# Reshaping a minibinder against a lipocalin-like protein

Our target was a lipocalin-like domain-containing protein from Cyclobacteriaceae.

Target sequence: MELLEGQFPLGVWTDLRYEQEALVLNRSEELKKNTMGYVFKANGTLIVRDLAGWCGTPPIITDDYSGKWRLQGNILKIERQYWGGSFIQQWEILEAGSQQATIKLIESESRN

Starting binder sequence: SGGSESEYEDEEVRLRLRDKNGKIRELPFRMKKRKGHKFTEQLKNAILFKAMQMVQEAVNKYGLENPSEAQRQLEEFLNQ

Backbone model:
Amino acid sequence: MELLEGQFPLGVWTDLRYEQEALVLNRSEELKKNTMGYVFKANGTLIVRDLAGWCGTPPIITDDYSGKWRLQGNILKIERQYWGGSFIQQWEILEAGSQQATIKLIESESRN
Amino acid sequence: SGGSESEYEDEEVRLRLRDKNGKIRELPFRMKKRKGHKFTEQLKNAILFKAMQMVQEAVNKYGLENPSEAQRQLEEFLNQ
């Protein structure tokens, strides 16, 4: 399937927020310092800015982790690293606009 | 032990979730919180982002009926 420029998930998405069992993402021009976010690249790779560890103390410290993504129907499949290993995940796309999207995590498996 | 002169105290929320067989599973999440301060919106979102991914794995592994209750419990804790 061919994705057009500006179509979810391509580009940078940040200001992540959970609402009603779903993750809301907002398009941005760039990732924000110490803030969760995704960069989905057209070649099927991604960068995820995520917590550097299980630290519940301010300031929030993040690192950038690599991954891969693909679409299969309305399911966004992500395989990506985090500080403790890797995740293999499936997100159901509930709503996808050019500036805001809503996705629901339906499967997640961690590997060390 | 958060009784020292430390600026931070340990916090733990235990999410209590029922599996499809009726058994209660507890998922503990520990974090540090600055004494006398509420969680910032930025920190709440980061905690939710990480915790819900681990909750979803537990849902898949133990057959929990849905993760919405985990999110509700976690949000209640984070908003106090």

Every structure and binding effect here was inferred by computation rather than observed.

## 1. Positions 8, 49 and 56

We began with three binder swaps, Tyr8 to Gly, Phe49 to Met and Gln56 to Glu, which predictions placed below the starting design, our first incumbent. Tyr8 had rested on target Pro58, Phe49 among target Leu16, Leu23 and Met36, and Gln56 had hydrogen-bonded to target Ile106's backbone. The variant lacked a reliable pose, so no single swap could be blamed.

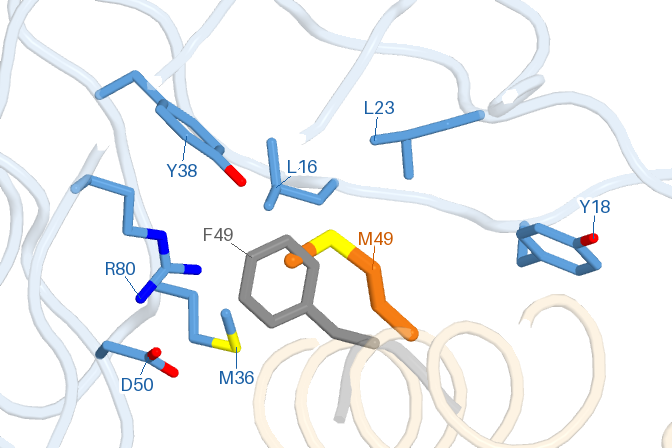
Phe49 to Met near target Leu16, Leu23 and Met36, with the old side chain gray, the new orange and target residues blue. Only one of the repeated predictions is pictured each time, with dashes for its possible hydrogen bonds; the text goes by what most predictions agree on, which may be fewer bonds.

## 2. Position 30

With Arg30 to Phe, the binder was expected to grip about as tightly as the incumbent, which stayed. Both side chains only grazed target Trp54, probably leaving their very different chemistries little to act on.

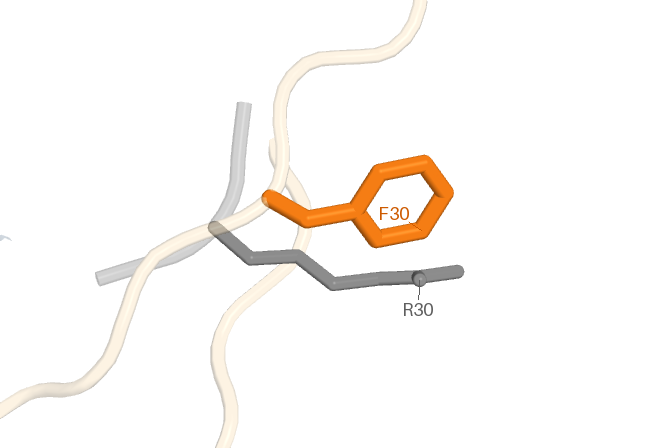
Arg30 to Phe, with no target residue near enough to draw.

## 3. Positions 49, 57 and 75

For Phe49 to Leu, Glu57 to Gln and Glu75 to Leu, predicted affinity went down. The swaps altered a largely hydrophobic contact at 49, a hydrogen-bond partner of target Ser110 at 57, and a marginal contact at 75. The variant's placement was too uncertain to show which mattered.

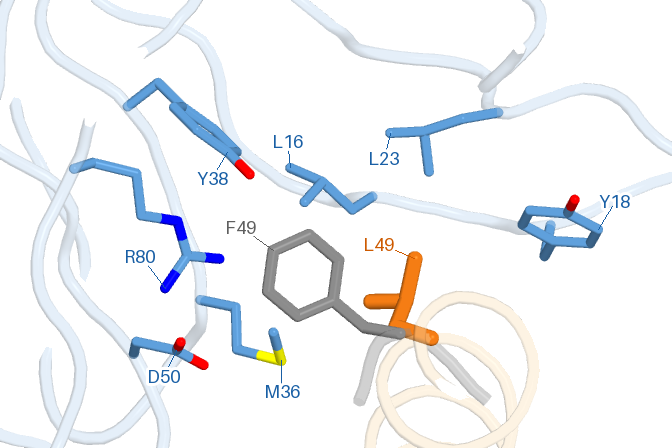
Phe49 to Leu near target Leu16, Leu23 and Met36.

## 4. Positions 42, 53 and 60

The variant with Gln42 to Arg, Gln53 to His and Asn60 to His was predicted to bind less avidly. The original amides, all on the binder's first helix, had hydrogen-bonded to target Asn34, Arg80, Gln89 and Ser108. Differently shaped replacements may have missed those partners, though no dependable pose emerged.

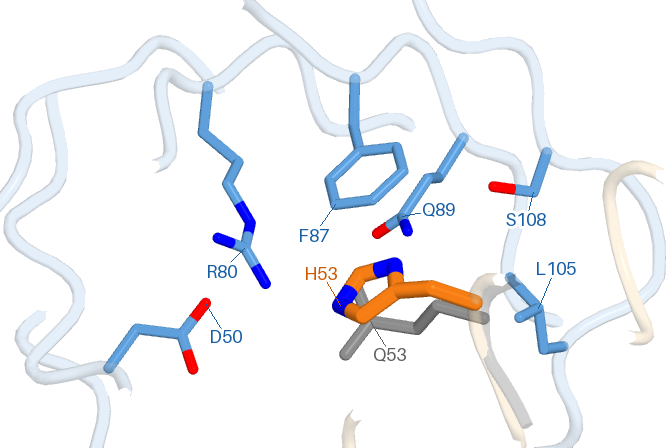
Gln53 to His, overlaid on the earlier design's pose, near target Arg80, Phe87 and Gln89.

## 5. Position 43

For Leu43 to Asp, modelled binding held steady, and the incumbent stayed. Leucine had leaned on target Gly56 and Ile60, whereas aspartate merely skimmed that loop. A new contact between binder His37 and target Pro58 may have compensated.

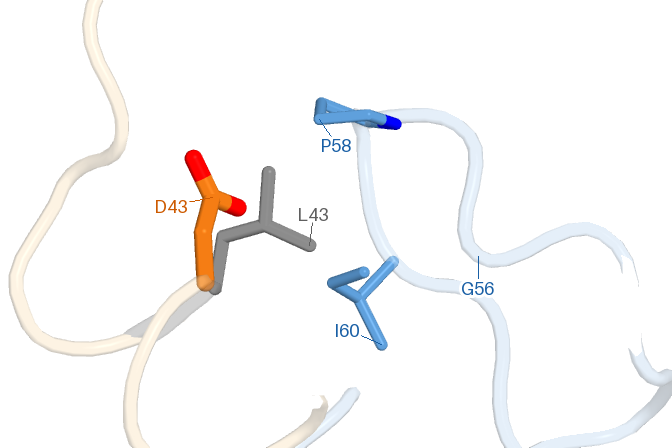
Leu43 to Asp beside target Gly56, Pro58 and Ile60.

## 6. Positions 54 and 66

Predictions put Met54 to Gln with Asn66 to Tyr level with the incumbent, so neither was kept. Binder position 54 loosened its contact with target Trp54, suggesting that this packing was dispensable. Binder loop position 66 had no lasting partner either way.

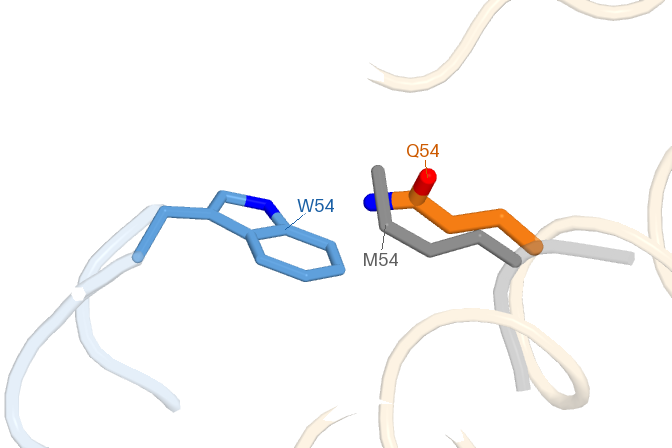
Binder Met54 to Gln beside target Trp54.

## 7. Positions 42, 57 and 71

After Gln42 to His, Glu57 to Gln and Gln71 to Trp, the computed grip was far looser. The old residues had hydrogen-bonded to the backbones of target Asn34, Ser110 and Glu21, respectively. Perhaps disturbing these attachments together was too much, but the new contacts could not be established.

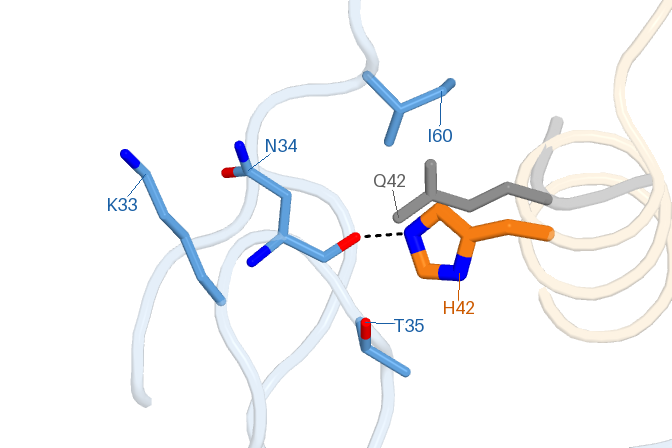
Gln42 to His near target Asn34 and Ile60.

## 8. Position 53

With Gln53 to Glu, predicted affinity rose sharply, giving us a new incumbent. Glutamate preserved the packing against target Phe87 and Leu105 and the hydrogen bond to target Gln89, while the hydrogen bond to target Arg80 became a salt bridge. Adding a complementary charge with almost no change of shape apparently outweighed repulsion from nearby target Asp50.

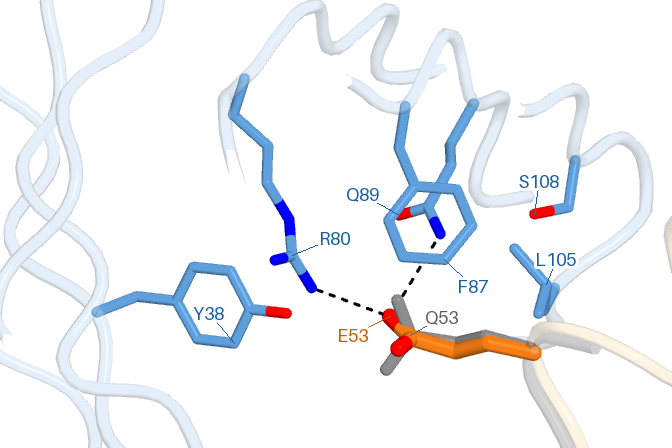
Gln53 to Glu among target Arg80, Phe87 and Gln89.

## 9. Positions 50 and 53

Lys50 to Arg with Glu53 to Lys was expected to bind far less avidly. Binder Lys50 had formed a salt bridge with target Asp50, and Glu53 with target Arg80. A positive charge facing that arginine was a plausible culprit, although paired swaps and an unresolved pose left this unproven.

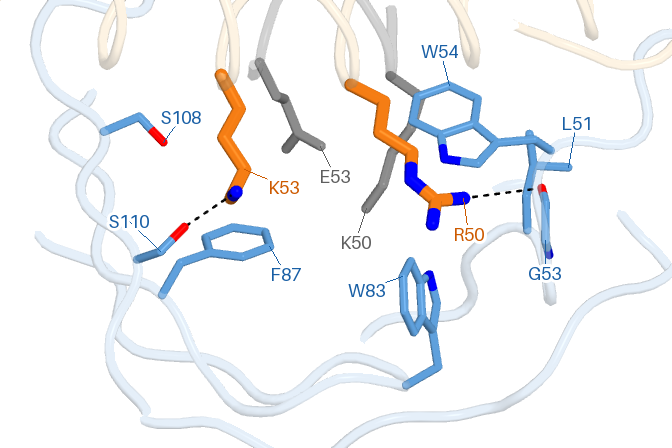
Glu53 to Lys and Lys50 to Arg near target Trp54, Trp83 and Phe87.

## 10. Positions 32, 67 and 71

For Lys32 to Arg, Pro67 to Lys and Gln71 to Phe, computed binding was higher, and all three were carried forward. Arg32 traded a backbone hydrogen bond with target Gly56 for packing against target Thr57, while Lys67 only brushed the surface. Phe71 gave up glutamine's hydrogen bond but lay against target Tyr18 and Glu21. Pairing aromatic rings may have helped, though that swap was never isolated.

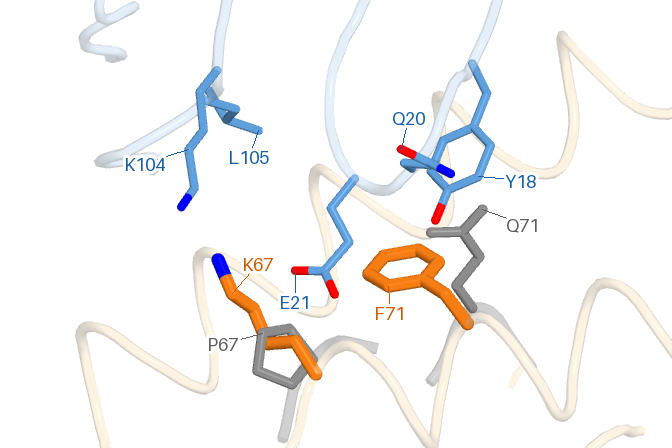
Gln71 to Phe and Pro67 to Lys near target Tyr18, Glu21 and Leu105.

## 11. Position 57

Predictions placed Glu57 to Phe below the incumbent. The ring still covered target Ser108 through Ser110, but lost glutamate's hydrogen bonds to that last serine's side chain and backbone. Extra packing elsewhere, on target Trp91, did not rescue it, suggesting that this strand favored a polar partner.

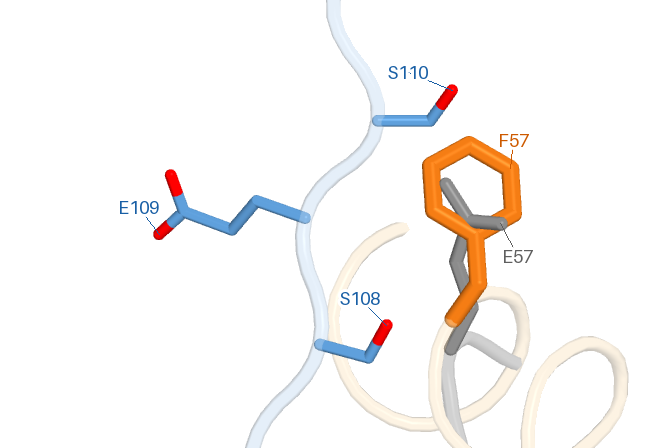
Glu57 to Phe beside target Ser108, Glu109 and Ser110.

## 12. Positions 29, 53 and 75

Once Phe29 to Glu, Glu53 to Asp and Glu75 to Gln were made, the modelled grip was much weaker. Phe29 had contacted target Trp54, and Glu75 target Tyr18. Charge beside the tryptophan, or a shorter acid poorly aligned with target Arg80, could have hurt; there was no trustworthy pose to settle it.

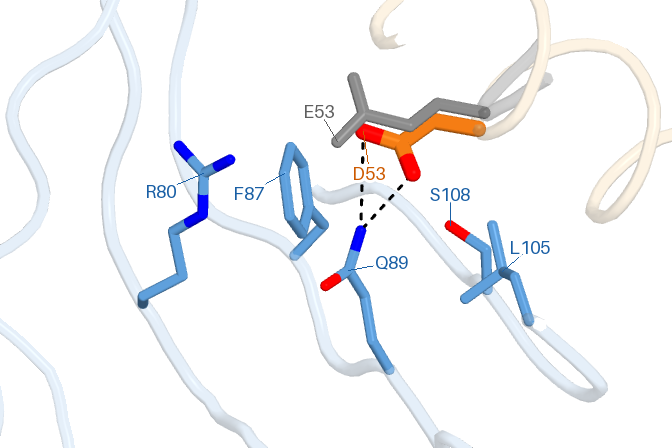
Glu53 to Asp near target Arg80, Phe87 and Gln89.

## 13. Positions 49 and 53

With Phe49 to Ile and Glu53 to Ser, predicted affinity went up, and this variant became the incumbent. In the previous incumbent, Phe49 had touched target Leu23 and Met36; branched Ile49 also reached target Leu16, Arg17 and Tyr18. Ser53 surrendered the salt bridge but still met target Phe87 and hydrogen-bonded to target Gln89. So the bridge was not essential. Perhaps the smaller pair let the helix seat better, but neither swap could take sole credit.

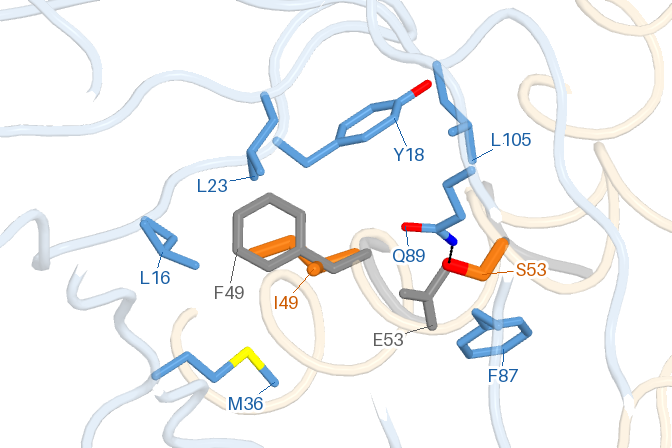
Phe49 to Ile and Glu53 to Ser near target Tyr18, Leu23, Phe87 and Gln89.

## 14. Positions 52 and 67

Met52 to Gly with Lys67 to Tyr was predicted to bind far less avidly. Methionine had nestled among target Tyr18, Ala22, Leu23, Trp91 and Leu105. Glycine left that hydrophobic patch nearly bare, and it also tends to destabilize helices. That seemed the likelier cause, though Tyr67 also lost a hydrogen bond to target Leu105's backbone.

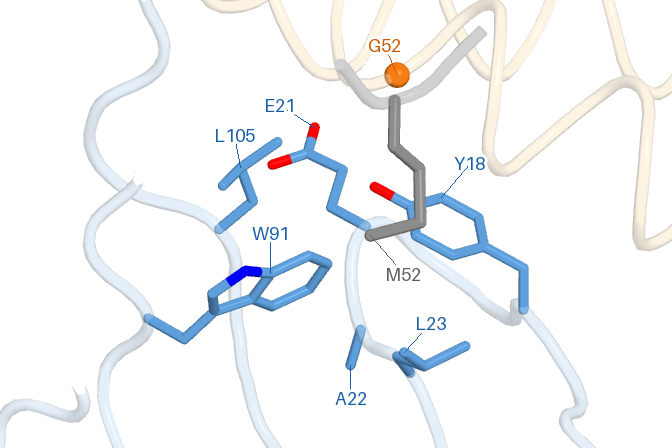
Met52 to Gly among target Tyr18, Leu23, Trp91 and Leu105.

## 15. Positions 32 and 48

For Arg32 to Ser and Leu48 to Trp, computed binding was far lower. Short serine lost arginine's packing against target Trp54 and Thr57. Trp48 kept leucine's contact with target Tyr18, but binder Ile49 and Met52 both lost contacts, hinting that the bulky ring displaced the helix.

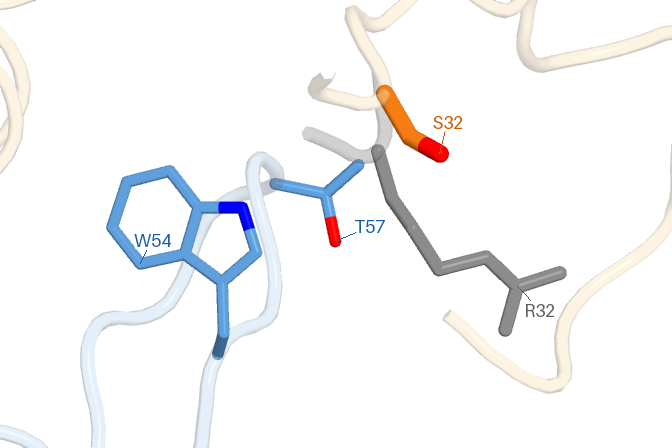
Arg32 to Ser beside target Trp54 and Thr57.

## 16. Position 31

Met31 to Ser came out level with the incumbent in the predictions and was not adopted. Methionine had only skirted the target loop from Trp54 to Gly56, and serine made no persistent contact, so there was probably little to lose.

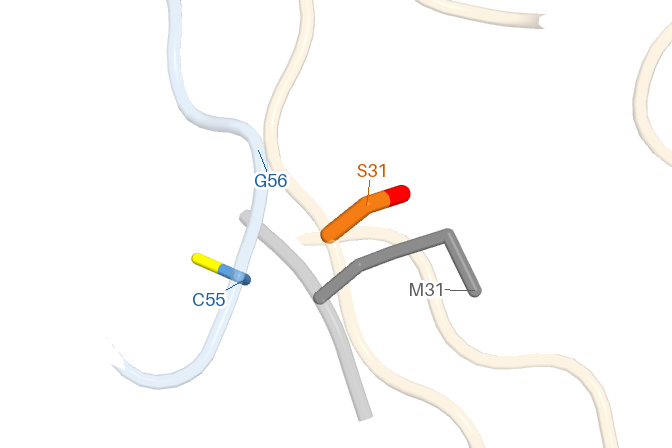
Met31 to Ser near target Cys55 and Gly56.

## 17. Positions 32 and 45

After Arg32 to Tyr and Asn45 to Met, the binder was expected to grip more loosely. Position 32 shifted from target Trp54 and Thr57 to target Cys55. Met45 rested on target Arg17 but could not replace asparagine's hydrogen bonds to the backbones of target Leu16 and Tyr18. Either change might explain the decline.

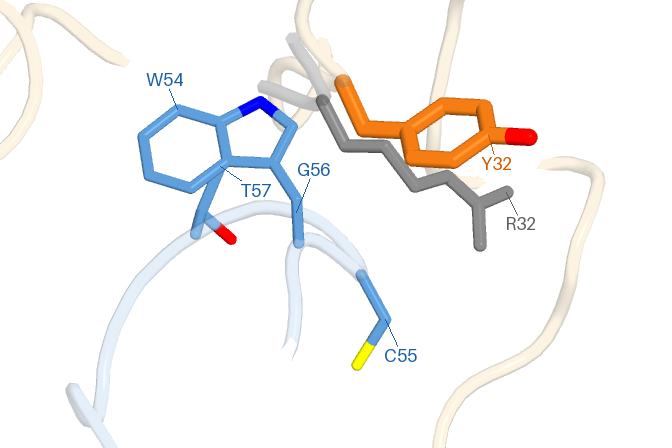
Arg32 to Tyr beside target Trp54, Cys55 and Thr57.

## 18. Position 30

With Arg30 to Pro, predicted affinity stayed about the same, and the incumbent remained. Proline, like arginine and phenylalanine before it, made only glancing contact with target Trp54, again suggesting a peripheral position.

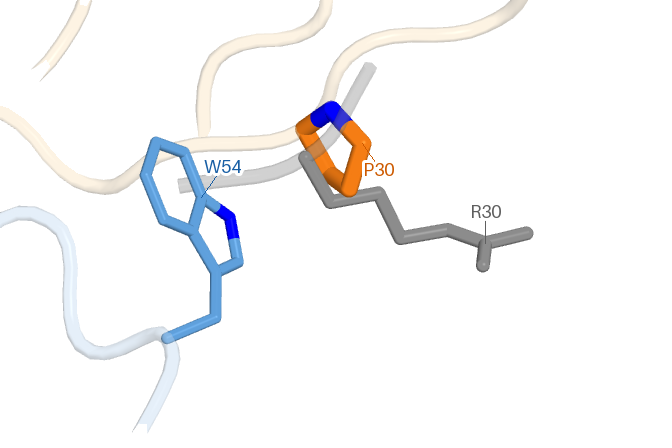
Arg30 to Pro near target Trp54.

## What the predictions favored

The best design was variant 13, predicted to bind far better than the start. It carried Lys32 to Arg, Phe49 to Ile, Gln53 to Ser (by way of Glu), Pro67 to Lys and Gln71 to Phe.

Final binder sequence: SGGSESEYEDEEVRLRLRDKNGKIRELPFRMRKRKGHKFTEQLKNAILIKAMSMVQEAVNKYGLENKSEAFRQLEEFLNQ

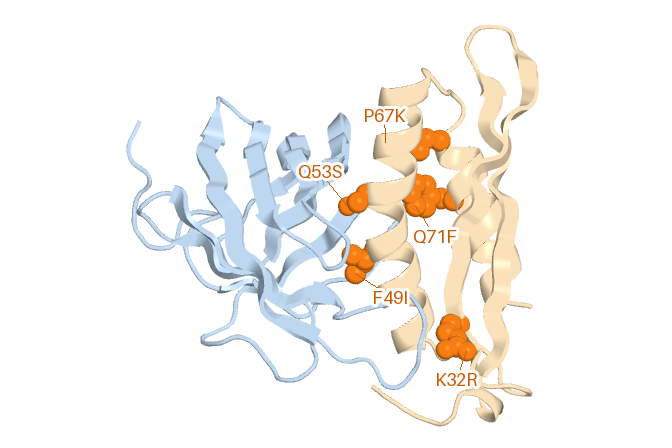
The final complex, with the target pale blue, the binder pale orange and side chains changed from the start as orange spheres.

So what did this target want? The predictions favored a first helix with medium-sized hydrophobic residues, Leu48, Ile49 and Met52, against the patch around target Tyr18 and Leu23. Around that core they favored hydrogen-bonding side chains: Asn45 for the target backbone, Ser53 for target Gln89, and Gln56, Glu57 and Asn60 along target Ile106 to Ser110. Glutamate also suited position 53, facing target Arg80. Long Arg32 and aromatic Phe71 added packing, though their individual worth remained uncertain.

The clearest thing to avoid was trading Glu57's hydrogen bonds for a hydrophobic ring. Combined swaps also argued, less directly, against glycine at binder position 52, lysine at 53, tryptophan at 48, methionine at 45, and serine or tyrosine at 32.